Engineer: The surface to be covered is mostly beta strands, with adjoining loops and short helices, on the cobalt transporter ApaG from Thermoprotei.

The target sequence is: MRDVKPQIREIEMEIKAYHYTPGPLGLRWLEGIKKGIIMAAKCRKCGNIFIPPKIYCPKCFSEVEDLVELREKPYLASYTIIYRDFNGERLSTPVIVGLVRFKGVDGGLIHYIEGPVEKLAIGASLEPVFRSERRGSITDIEHFRLV

The starting minibinder, 79 residues long, is: GRVRIRIAQWRDEDGRVIRVDVSIEVPSDDPEVRLMAADAAIEELIEEYRDSPLVVQALLEVRREFAANGTGEASVEAN

Backbone model:
């Protein structure tokens, strides 16, 4: 196999996530996840509902302070299937990565999907499966499961 | 402090991405600060790279590794 030179990008980001990302908003969002509750941001000015939360509404750029609980099951908006690990060895169970969206909500969460590959379909209903030991991180959602 | 991320992408002759390596360094000793900073950085990059499935895979693997081990490196290859 011929050597191929990689395209490399080196990135530095200010570490202000716990002070900047939410102040109160993002901390509240992650505390919700720790409690098994997925919330979306809601813009008071234009009514836009979006996930993950940001301090400015992506539609109207107003400052966002509100979160609302998402009570309906999410759905699978797109996916890809991984059959081999990084060493090239065949996985005994394929890994599924999907875009998880919520009805009426801008954006989504990209996360692992669990379930039989034959049940994968765009629009399939999902439910979150949370870890029993939680840290206040998006990884407190272990995966989304096909229902 | 500053989170440092390195993303390396290898492409085949047809321009398809066939391998992605991602590493992340967080300069804090506080485990909660490290996890929050890593989560925030990775989420921003997932959104930026949402149209690049293999890069997204690598970022999700790094997110999982960092949550489990407090350090994060991942290498992903296409089938």
């Amino acid at each position: 196999m011929r050597d191929v030179k990689p395209q490399i990008r080196e990135i530095e980001m200010e570490i202000k996530a716990y002070h900047y990302t939410p102040g109160p908003l993002g901390l509240r969002w992650l505390e919700g996840i720790k409690k098994g509750i997925i919330m979306a941001a809601k813009c008071r000015k234009c009514g836009n509902i979006f996930i993950p939360p940001k301090i400015y509404c992506p539609k109207c750029f107003s400052e966002v302070e509100d979160l609302v609980e998402l009570r309906e099951k999410p759905y699978l908006a797109s996916y890809t299937i991984i059959y081999r690990d990084f060493n090239g060895e065949r996985l005994s169970t394929p890994v599924i990565v999907g875009l998880v969206r919520f009805k009426g909500v801008d954006g989504g969460l990209i996360h692992y999907i669990e379930g039989p590959v034959e049940k994968l379909a765009i629009g399939a209903s999902l439910e979150p499966v949370f870890r029993s030991e939680r840290r206040g991180s998006i990884t407190d959602i272990e995966h989304f499961r096909l229902v | 402090g500053r989170v440092r991320i390195r993303i390396a992408q290898w492409r085949d002759e047809d321009g398809r991405v066939i391998r992605v390596d991602v590493s992340i360094e967080v300069p804090s000793d506080d485990p909660e600060v490290r996890l929050m900073a890593a989560d925030a950085a990775i989420e921003e990059l997932i959104e930026e790279y949402r149209d690049s499935p293999l890069v997204v895979q690598a970022l999700l693997e790094v997110r999982r590794e960092f949550a489990a081990n407090g350090t994060g490196e991942a290498s992903v290859e296409a089938n």

How does it sit on that surface?

Analyst: It has no dependable predicted placement. Every structure here, and every shift in binding, comes from computation and has not been checked by experiment. Each mutant is built on and compared with the best design so far, the reference.

Engineer: What comes of tyrosine in place of Arg4 and phenylalanine in place of Arg6 on the binder's first strand, with lysine in place of Gln57 and glutamate in place of Arg63 on its second helix?

Analyst: Predicted affinity decreases. Neither design has a reliable placement, so contacts cannot explain why. The starting design stays the reference.

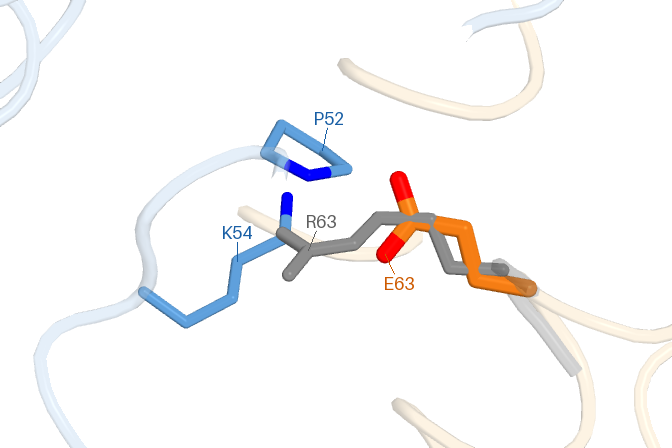
Glutamate in place of Arg63 near target Pro52 and Lys54, with the old binder laid onto the new pose, the old side chain gray, the new one orange and target residues blue. Each close-up shows one of several predicted models, with close polar atoms joined by dashes; the text goes by what most predictions agree on, which may be fewer bonds.

Engineer: And phenylalanine in place of Arg2, lysine in place of Val3 and glutamate in place of Gln9 on the first strand, with lysine in place of Glu48 on the first helix?

Analyst: This mutant is predicted to bind worse. Its position on the target is also uncertain, and no single replacement can be blamed. None is kept.

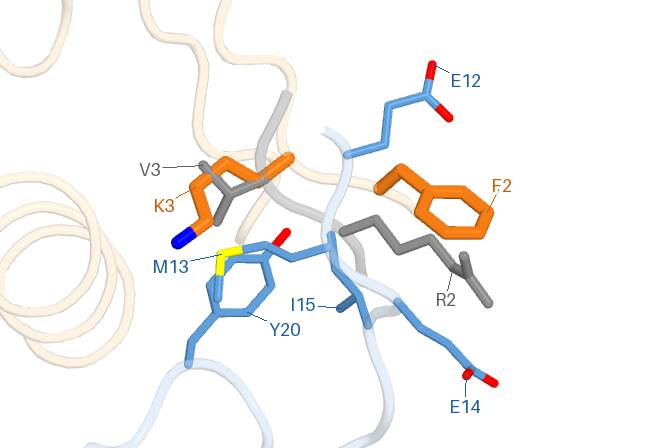
Phenylalanine in place of Arg2 and lysine in place of Val3, with target Glu12 through Ile15 and Tyr20.

Engineer: What about histidine in place of Ala8 on the first strand, histidine in place of Glu44 on the first helix, and methionine in place of Gln57 and glutamate in place of Leu60 on the second?

Analyst: It underperforms in silico, again with no trustworthy interface to interpret. The reference is unchanged.

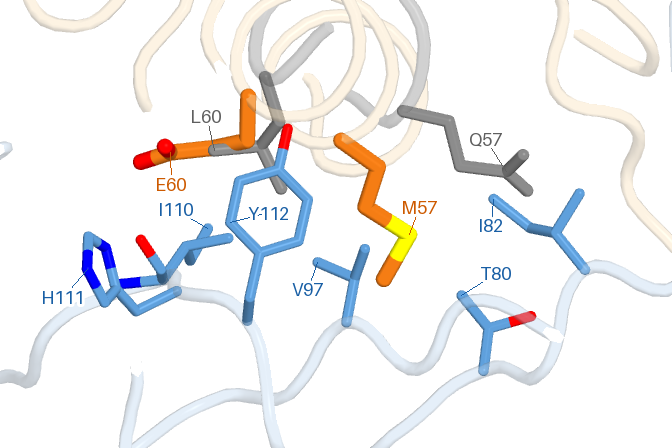
Glutamate in place of Leu60 and methionine in place of Gln57, with target Thr80, Ile82, Val97 and Ile110.

Engineer: What does tyrosine in place of Arg64 do on the second helix?

Analyst: Predicted affinity increases sharply. The binder now takes a well-defined position, with Tyr64 against the target's Ile82, Phe86 and Val95. That hydrophobic patch probably suits an aromatic ring much better than a charged arginine, which is costly to remove from water. This mutant becomes the reference.

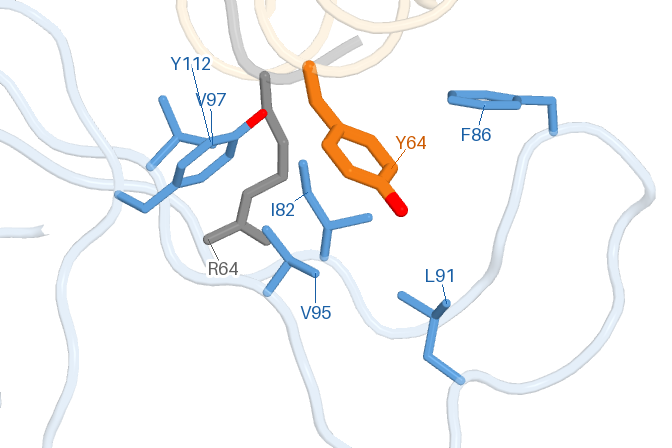
Tyrosine in place of Arg64 among target Ile82, Phe86, Val95 and Tyr112, with the old binder laid onto the new pose.

Engineer: And valine in place of Ile46, on the first helix?

Analyst: The mutant is expected to be a stronger binder. Isoleucine only grazes the target's Leu99 and Ile110, and valine only grazes its Ser78 and Leu99. Elsewhere, binder Glu43 settles against target Ile110, while binder Arg6 leaves target Glu10. The smaller side chain may let the helix seat better, though its own contacts explain little. Val46 joins Tyr64 in the reference.

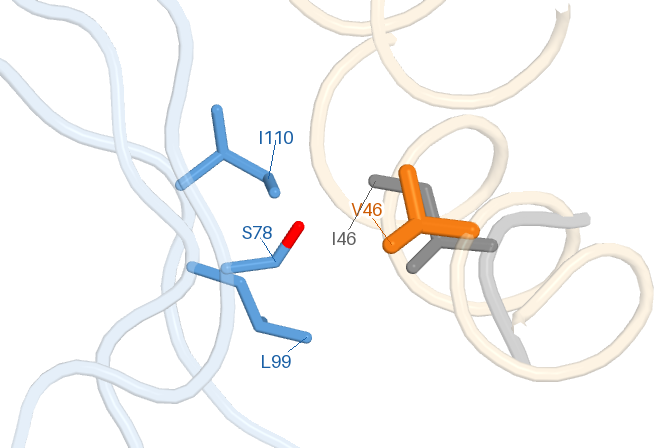
Valine in place of Ile46, with target Ser78, Leu99 and Ile110.

Engineer: What happens with glutamate in place of Tyr64?

Analyst: Predicted affinity falls steeply. In the reference, the ring lies against the target's Ile82, Phe86, Val95 and Tyr112. Glutamate still reaches Ile82 and Tyr112, even hydrogen-bonding to the latter, but loses Phe86 and Val95. That bond and a new salt bridge from binder Arg6 to target Glu10 apparently cannot repay the lost packing and the charge in a greasy patch. Tyrosine stays.

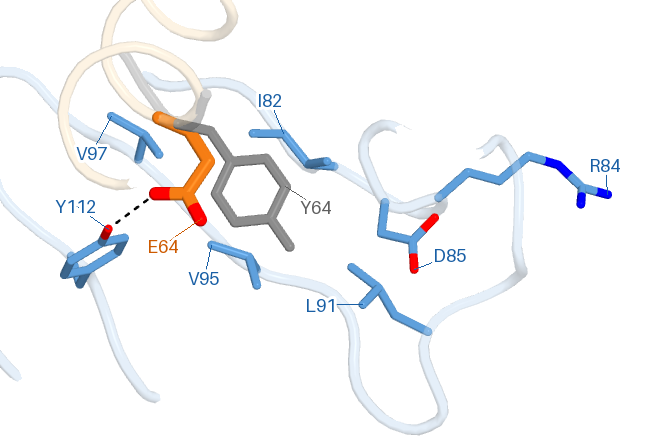
Glutamate in place of Tyr64, with target Ile82, Val95 and Tyr112.

Engineer: How about histidine in place of Gln9, on the first strand?

Analyst: Predicted affinity is essentially unchanged. Both residues make a backbone hydrogen bond to target Gln7, which plausibly depends little on the side chain. Binder Met36 also picks up target Ile138, without evident benefit. The reference keeps glutamine.

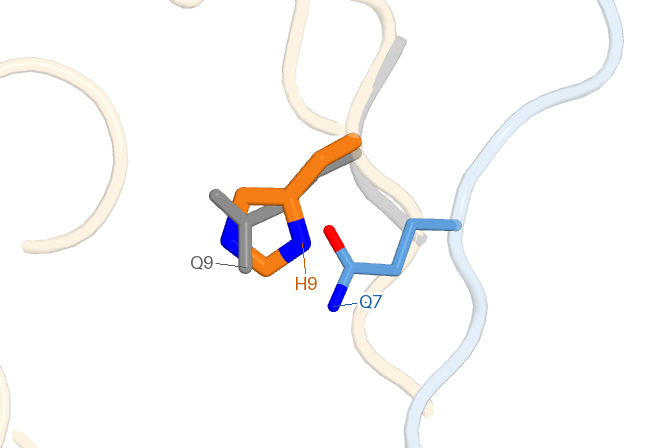
Histidine in place of Gln9, beside target Gln7.

Engineer: And arginine in place of Ala41, on the first helix?

Analyst: That is expected to be a weaker binder. Alanine nestles against target Met13, whereas arginine merely brushes target Ile11. The binder's Glu44 and Leu45 also lose Met13, and its Ala40 loses target Ile15. The first strand gains some packing, but the long, charged side chain seems to push the helix out of a close fit. Alanine is retained.

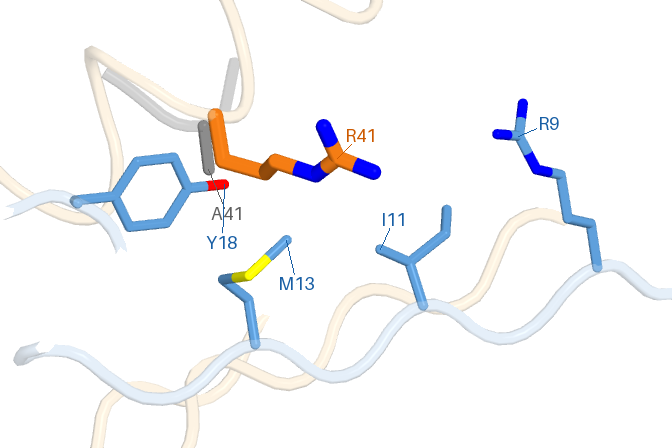
Arginine in place of Ala41, with target Arg9, Ile11, Met13 and Tyr18.

Engineer: What about valine in place of Glu44, a turn along that helix?

Analyst: It performs about the same in silico. Either side chain rests on target Met13, so a more hydrophobic residue appears to add nothing to that contact. The replacement is not carried forward.

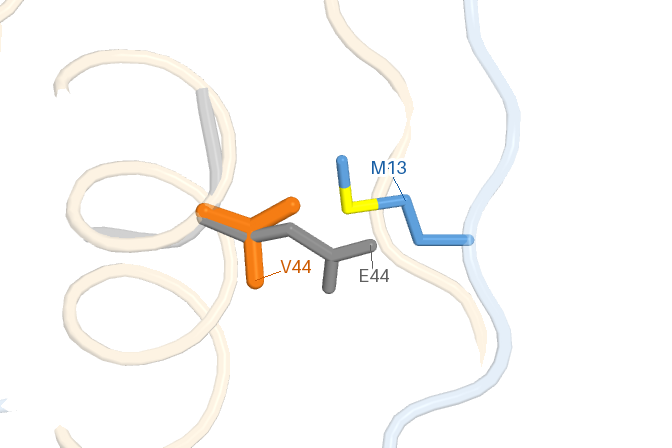
Valine in place of Glu44, beside target Met13.

Engineer: And tyrosine in place of Ile7, on the first strand?

Analyst: Predicted affinity holds about level. Tyrosine keeps the packing against target Ile11, but not the backbone hydrogen bond to target Arg9. Binder Glu47 gains contact with target Leu99, while other contacts go, including binder Glu48's salt bridge to Arg9. The contacts do not explain why these losses cost so little. Isoleucine remains.

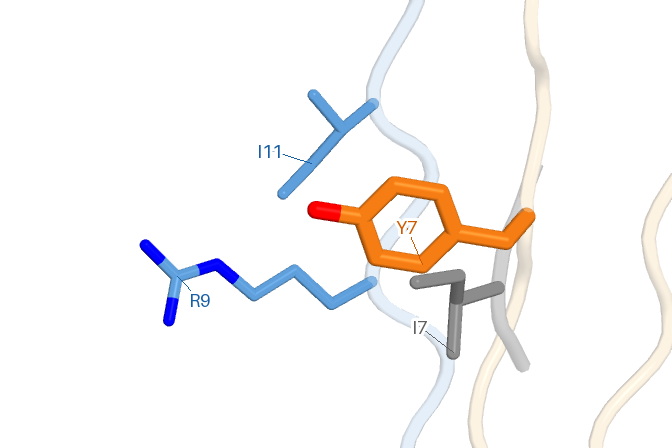
Tyrosine in place of Ile7, with target Arg9 and Ile11.

Engineer: How does phenylalanine in place of Arg11 fare, further along that strand?

Analyst: It is predicted to bind about as well as the reference. A hydrogen bond to target Gln7 gives way to packing on the same residue, seemingly an even trade. The reference stands.

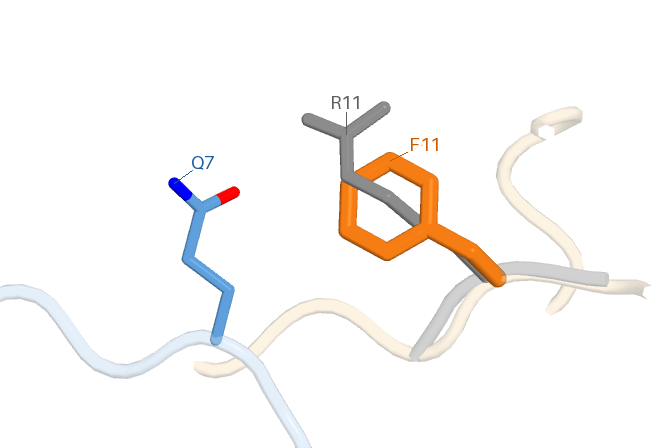
Phenylalanine in place of Arg11, beside target Gln7.

Engineer: What of asparagine in place of Arg2 on the first strand, aspartate in place of Glu32 on the first helix, asparagine in place of Ser52 in a loop, and alanine in place of Glu65 on the second helix?

Analyst: Predicted affinity rises. Position 2 swaps a salt bridge with target Glu12 for a hydrogen bond, and now lies against target Met13 and Glu14. Asp32 preserves the hydrogen bond to target Ser137 and adds a salt bridge to target Arg135. Position 52 makes no lasting contact either way, and Ala65 gives up most of glutamate's contact with target Phe86.

Other packing shifts too: binder Ile5, Met36 and Ala40 gain target Met13, Ile138 and Tyr20 respectively, while Ala40 leaves target Ile15 and the second helix sheds some contacts. The new salt bridge may help, but the credit belongs to the set. All four replacements enter the reference.

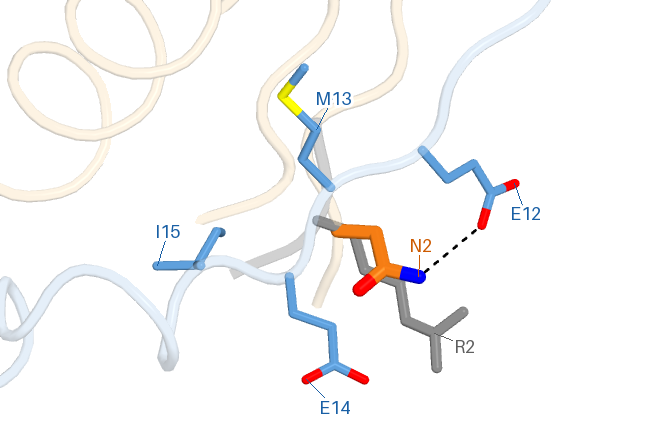
Asparagine in place of Arg2, with target Glu12, Met13, Glu14 and Ile15.

Engineer: And tryptophan in place of Asp39 and glutamate in place of Tyr49 on the first helix, with glutamate in place of Gln57 and tryptophan in place of Glu61 on the second?

Analyst: This mutant is predicted to bind far worse. In the reference, Asp39 lies against target Ile110, Tyr49 hydrogen-bonds to target Arg9, Gln57 skims target Thr80 and Glu61 rests on target Ile82. The mutant has no reliable placement. Bulky tryptophans might crowd the interface, but the effects cannot be separated, and the set is dropped.

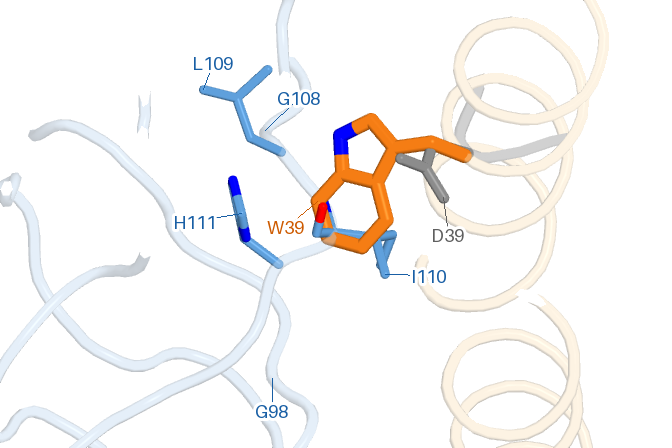
Tryptophan in place of Asp39 near target Gly108 and Ile110, with the mutant laid onto the reference's pose.

Engineer: What does leucine in place of Asp32 do?

Analyst: Predicted affinity decreases greatly. The salt bridge to target Arg135 and the hydrogen bond to target Ser137 disappear, leaving faint contact with the target's Ser137 and Ile138. Binder Asp39 also loses target Ile110, and extra packing by the second helix does not compensate. Leucine offers neither charge nor a hydrogen-bonding side chain, which suggests that this polar site needs such a partner. Aspartate stays.

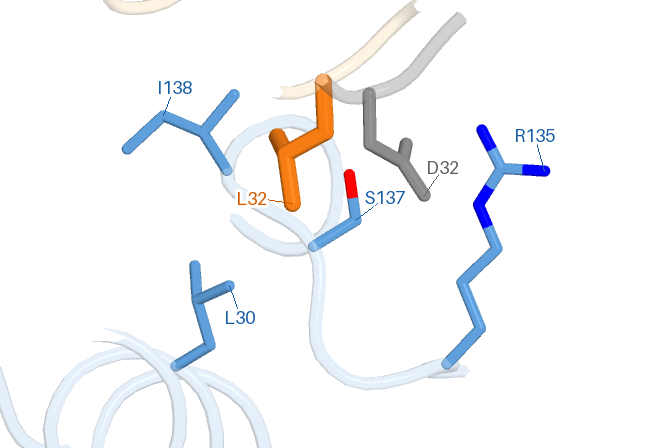
Leucine in place of Asp32, with target Arg135, Ser137 and Ile138.

Engineer: How about glutamine in place of Arg4, asparagine in place of Ile5 and glutamine in place of Arg6 on the first strand, with glutamate in place of Arg63 on the second helix?

Analyst: It underperforms badly in silico. In the reference, Arg4 and Arg6 lean on target Glu12 and Ile8, Ile5 pairs its backbone with target Ile11 and touches target Met13, and Arg63 lies across target Val97 and Ile110. The mutant no longer docks convincingly. Shorter or more polar side chains may weaken both areas of packing, though no one replacement is isolated. None is adopted.

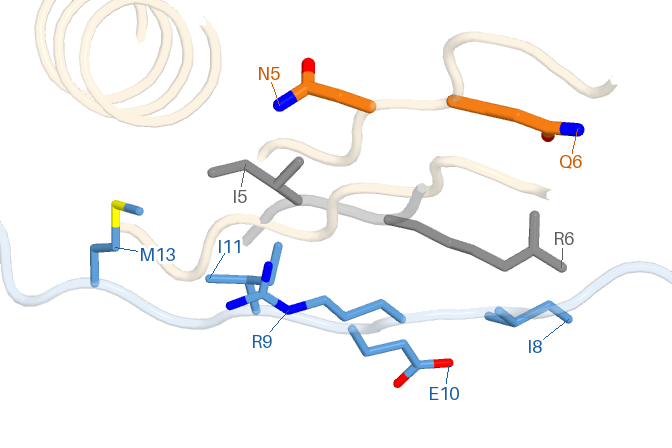
Asparagine in place of Ile5 and glutamine in place of Arg6 near target Ile8, Ile11 and Met13, with the mutant laid onto the reference's pose.

Engineer: And aspartate in place of Glu13, in the loop after the first strand?

Analyst: Predicted affinity hardly moves. The shorter side chain loses its hold on target Arg2, which suggests that contact is worth little. Binder Val26 gains target Ile15, while binder Ala40 loses target Tyr20. The reference keeps glutamate.

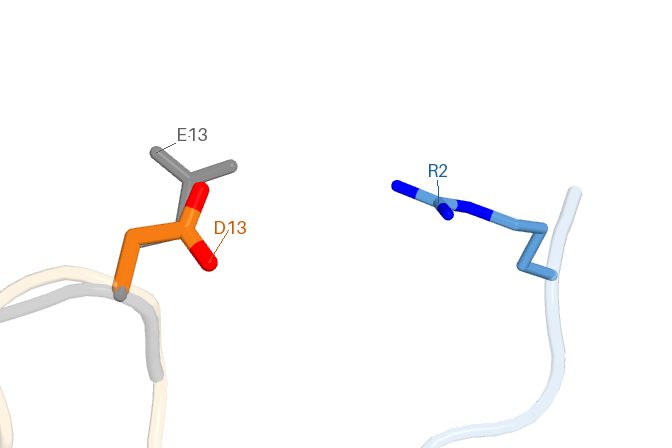
Aspartate in place of Glu13, with target Arg2.

Engineer: What about phenylalanine in place of Arg4 on the first strand, with histidine in place of Asp32, valine in place of Ile42 and isoleucine in place of Glu47 on the first helix?

Analyst: It is expected to be a much weaker binder. The reference has salt bridges from Asp32 to target Arg135 and from Glu47 to target Arg101, with Arg4 against target Glu12 and Ile42 against target Ile110. The mutant's placement becomes uncertain. Removing the acids is a plausible cause, consistent with the leucine result at position 32, but any of the four could contribute. The reference stands.

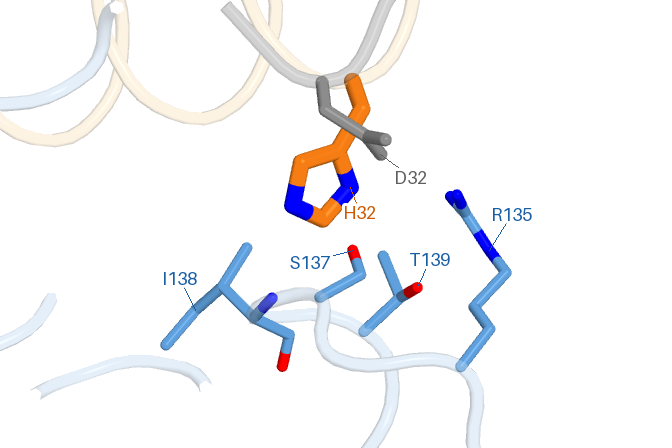
Histidine in place of Asp32 near target Arg135, Ser137 and Ile138, with the mutant laid onto the reference's pose.

Engineer: And tyrosine in place of Glu13?

Analyst: It is predicted to bind about equally well. Tyrosine rests against target Arg2 as glutamate does. With aspartate also neutral, this loop position appears tolerant of both size and charge. The replacement is not kept.

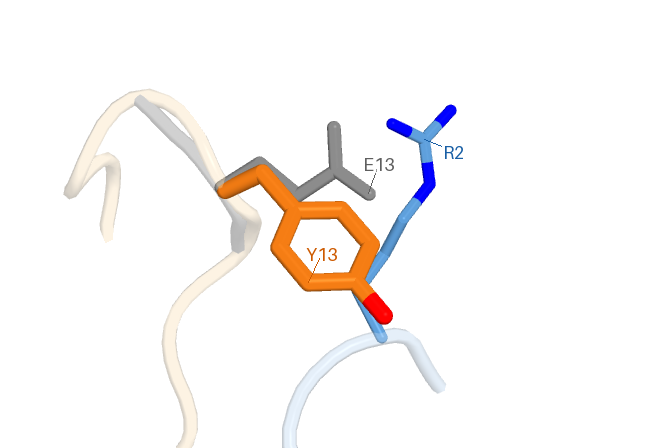
Tyrosine in place of Glu13, with target Arg2.

Engineer: Which design comes out best overall?

Analyst: The one carrying Tyr64, Val46 and the set of Asn2, Asp32, Asn52 and Ala65. It is predicted to bind far better than the starting design, with a confidently modelled interface.

Its sequence is: GNVRIRIAQWRDEDGRVIRVDVSIEVPSDDPDVRLMAADAAIEELVEEYRDNPLVVQALLEVRYAFAANGTGEASVEAN

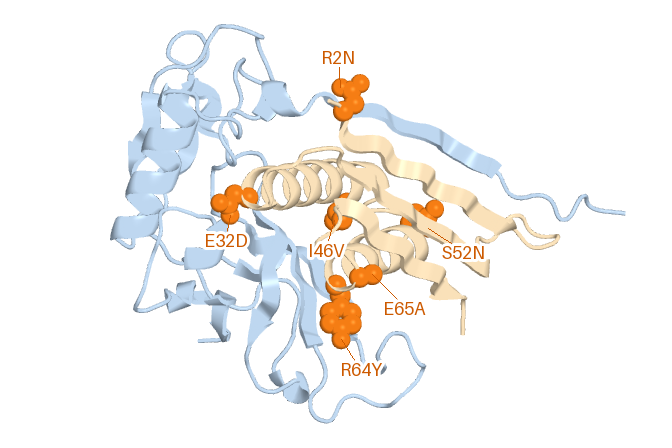
The whole final complex, with the target pale blue, the binder pale orange and side chains that differ from the start as orange spheres.

Engineer: So what does this target want from a binder?

Analyst: The predictions most clearly favor an aromatic residue at binder position 64, where tyrosine covers the target's Ile82, Val95 and Tyr112, and an acid at position 32, facing its Arg135 and Ser137. Single replacements support both. They also favor compact side chains on the first helix: alanine at 41, against target Met13, and valine over isoleucine at 46.

In the model, the binder's first strand pairs backbone to backbone with the target from Gln7 to Ile15. Binder Met36, Ile42, Leu45 and Leu60 supply hydrophobic packing, and binder Glu47 and Glu48 pair with target Arg101 and Arg9, though no mutant tests those side chains alone. Binder positions 7, 9, 11, 13 and 44 tolerate the replacements tried, without gain.

The predictions argue against charge at 64, a hydrophobic residue at 32 and a long, charged one at 41. They also favor caution in changing several interface residues at once, which can cost the binder its modelled placement altogether.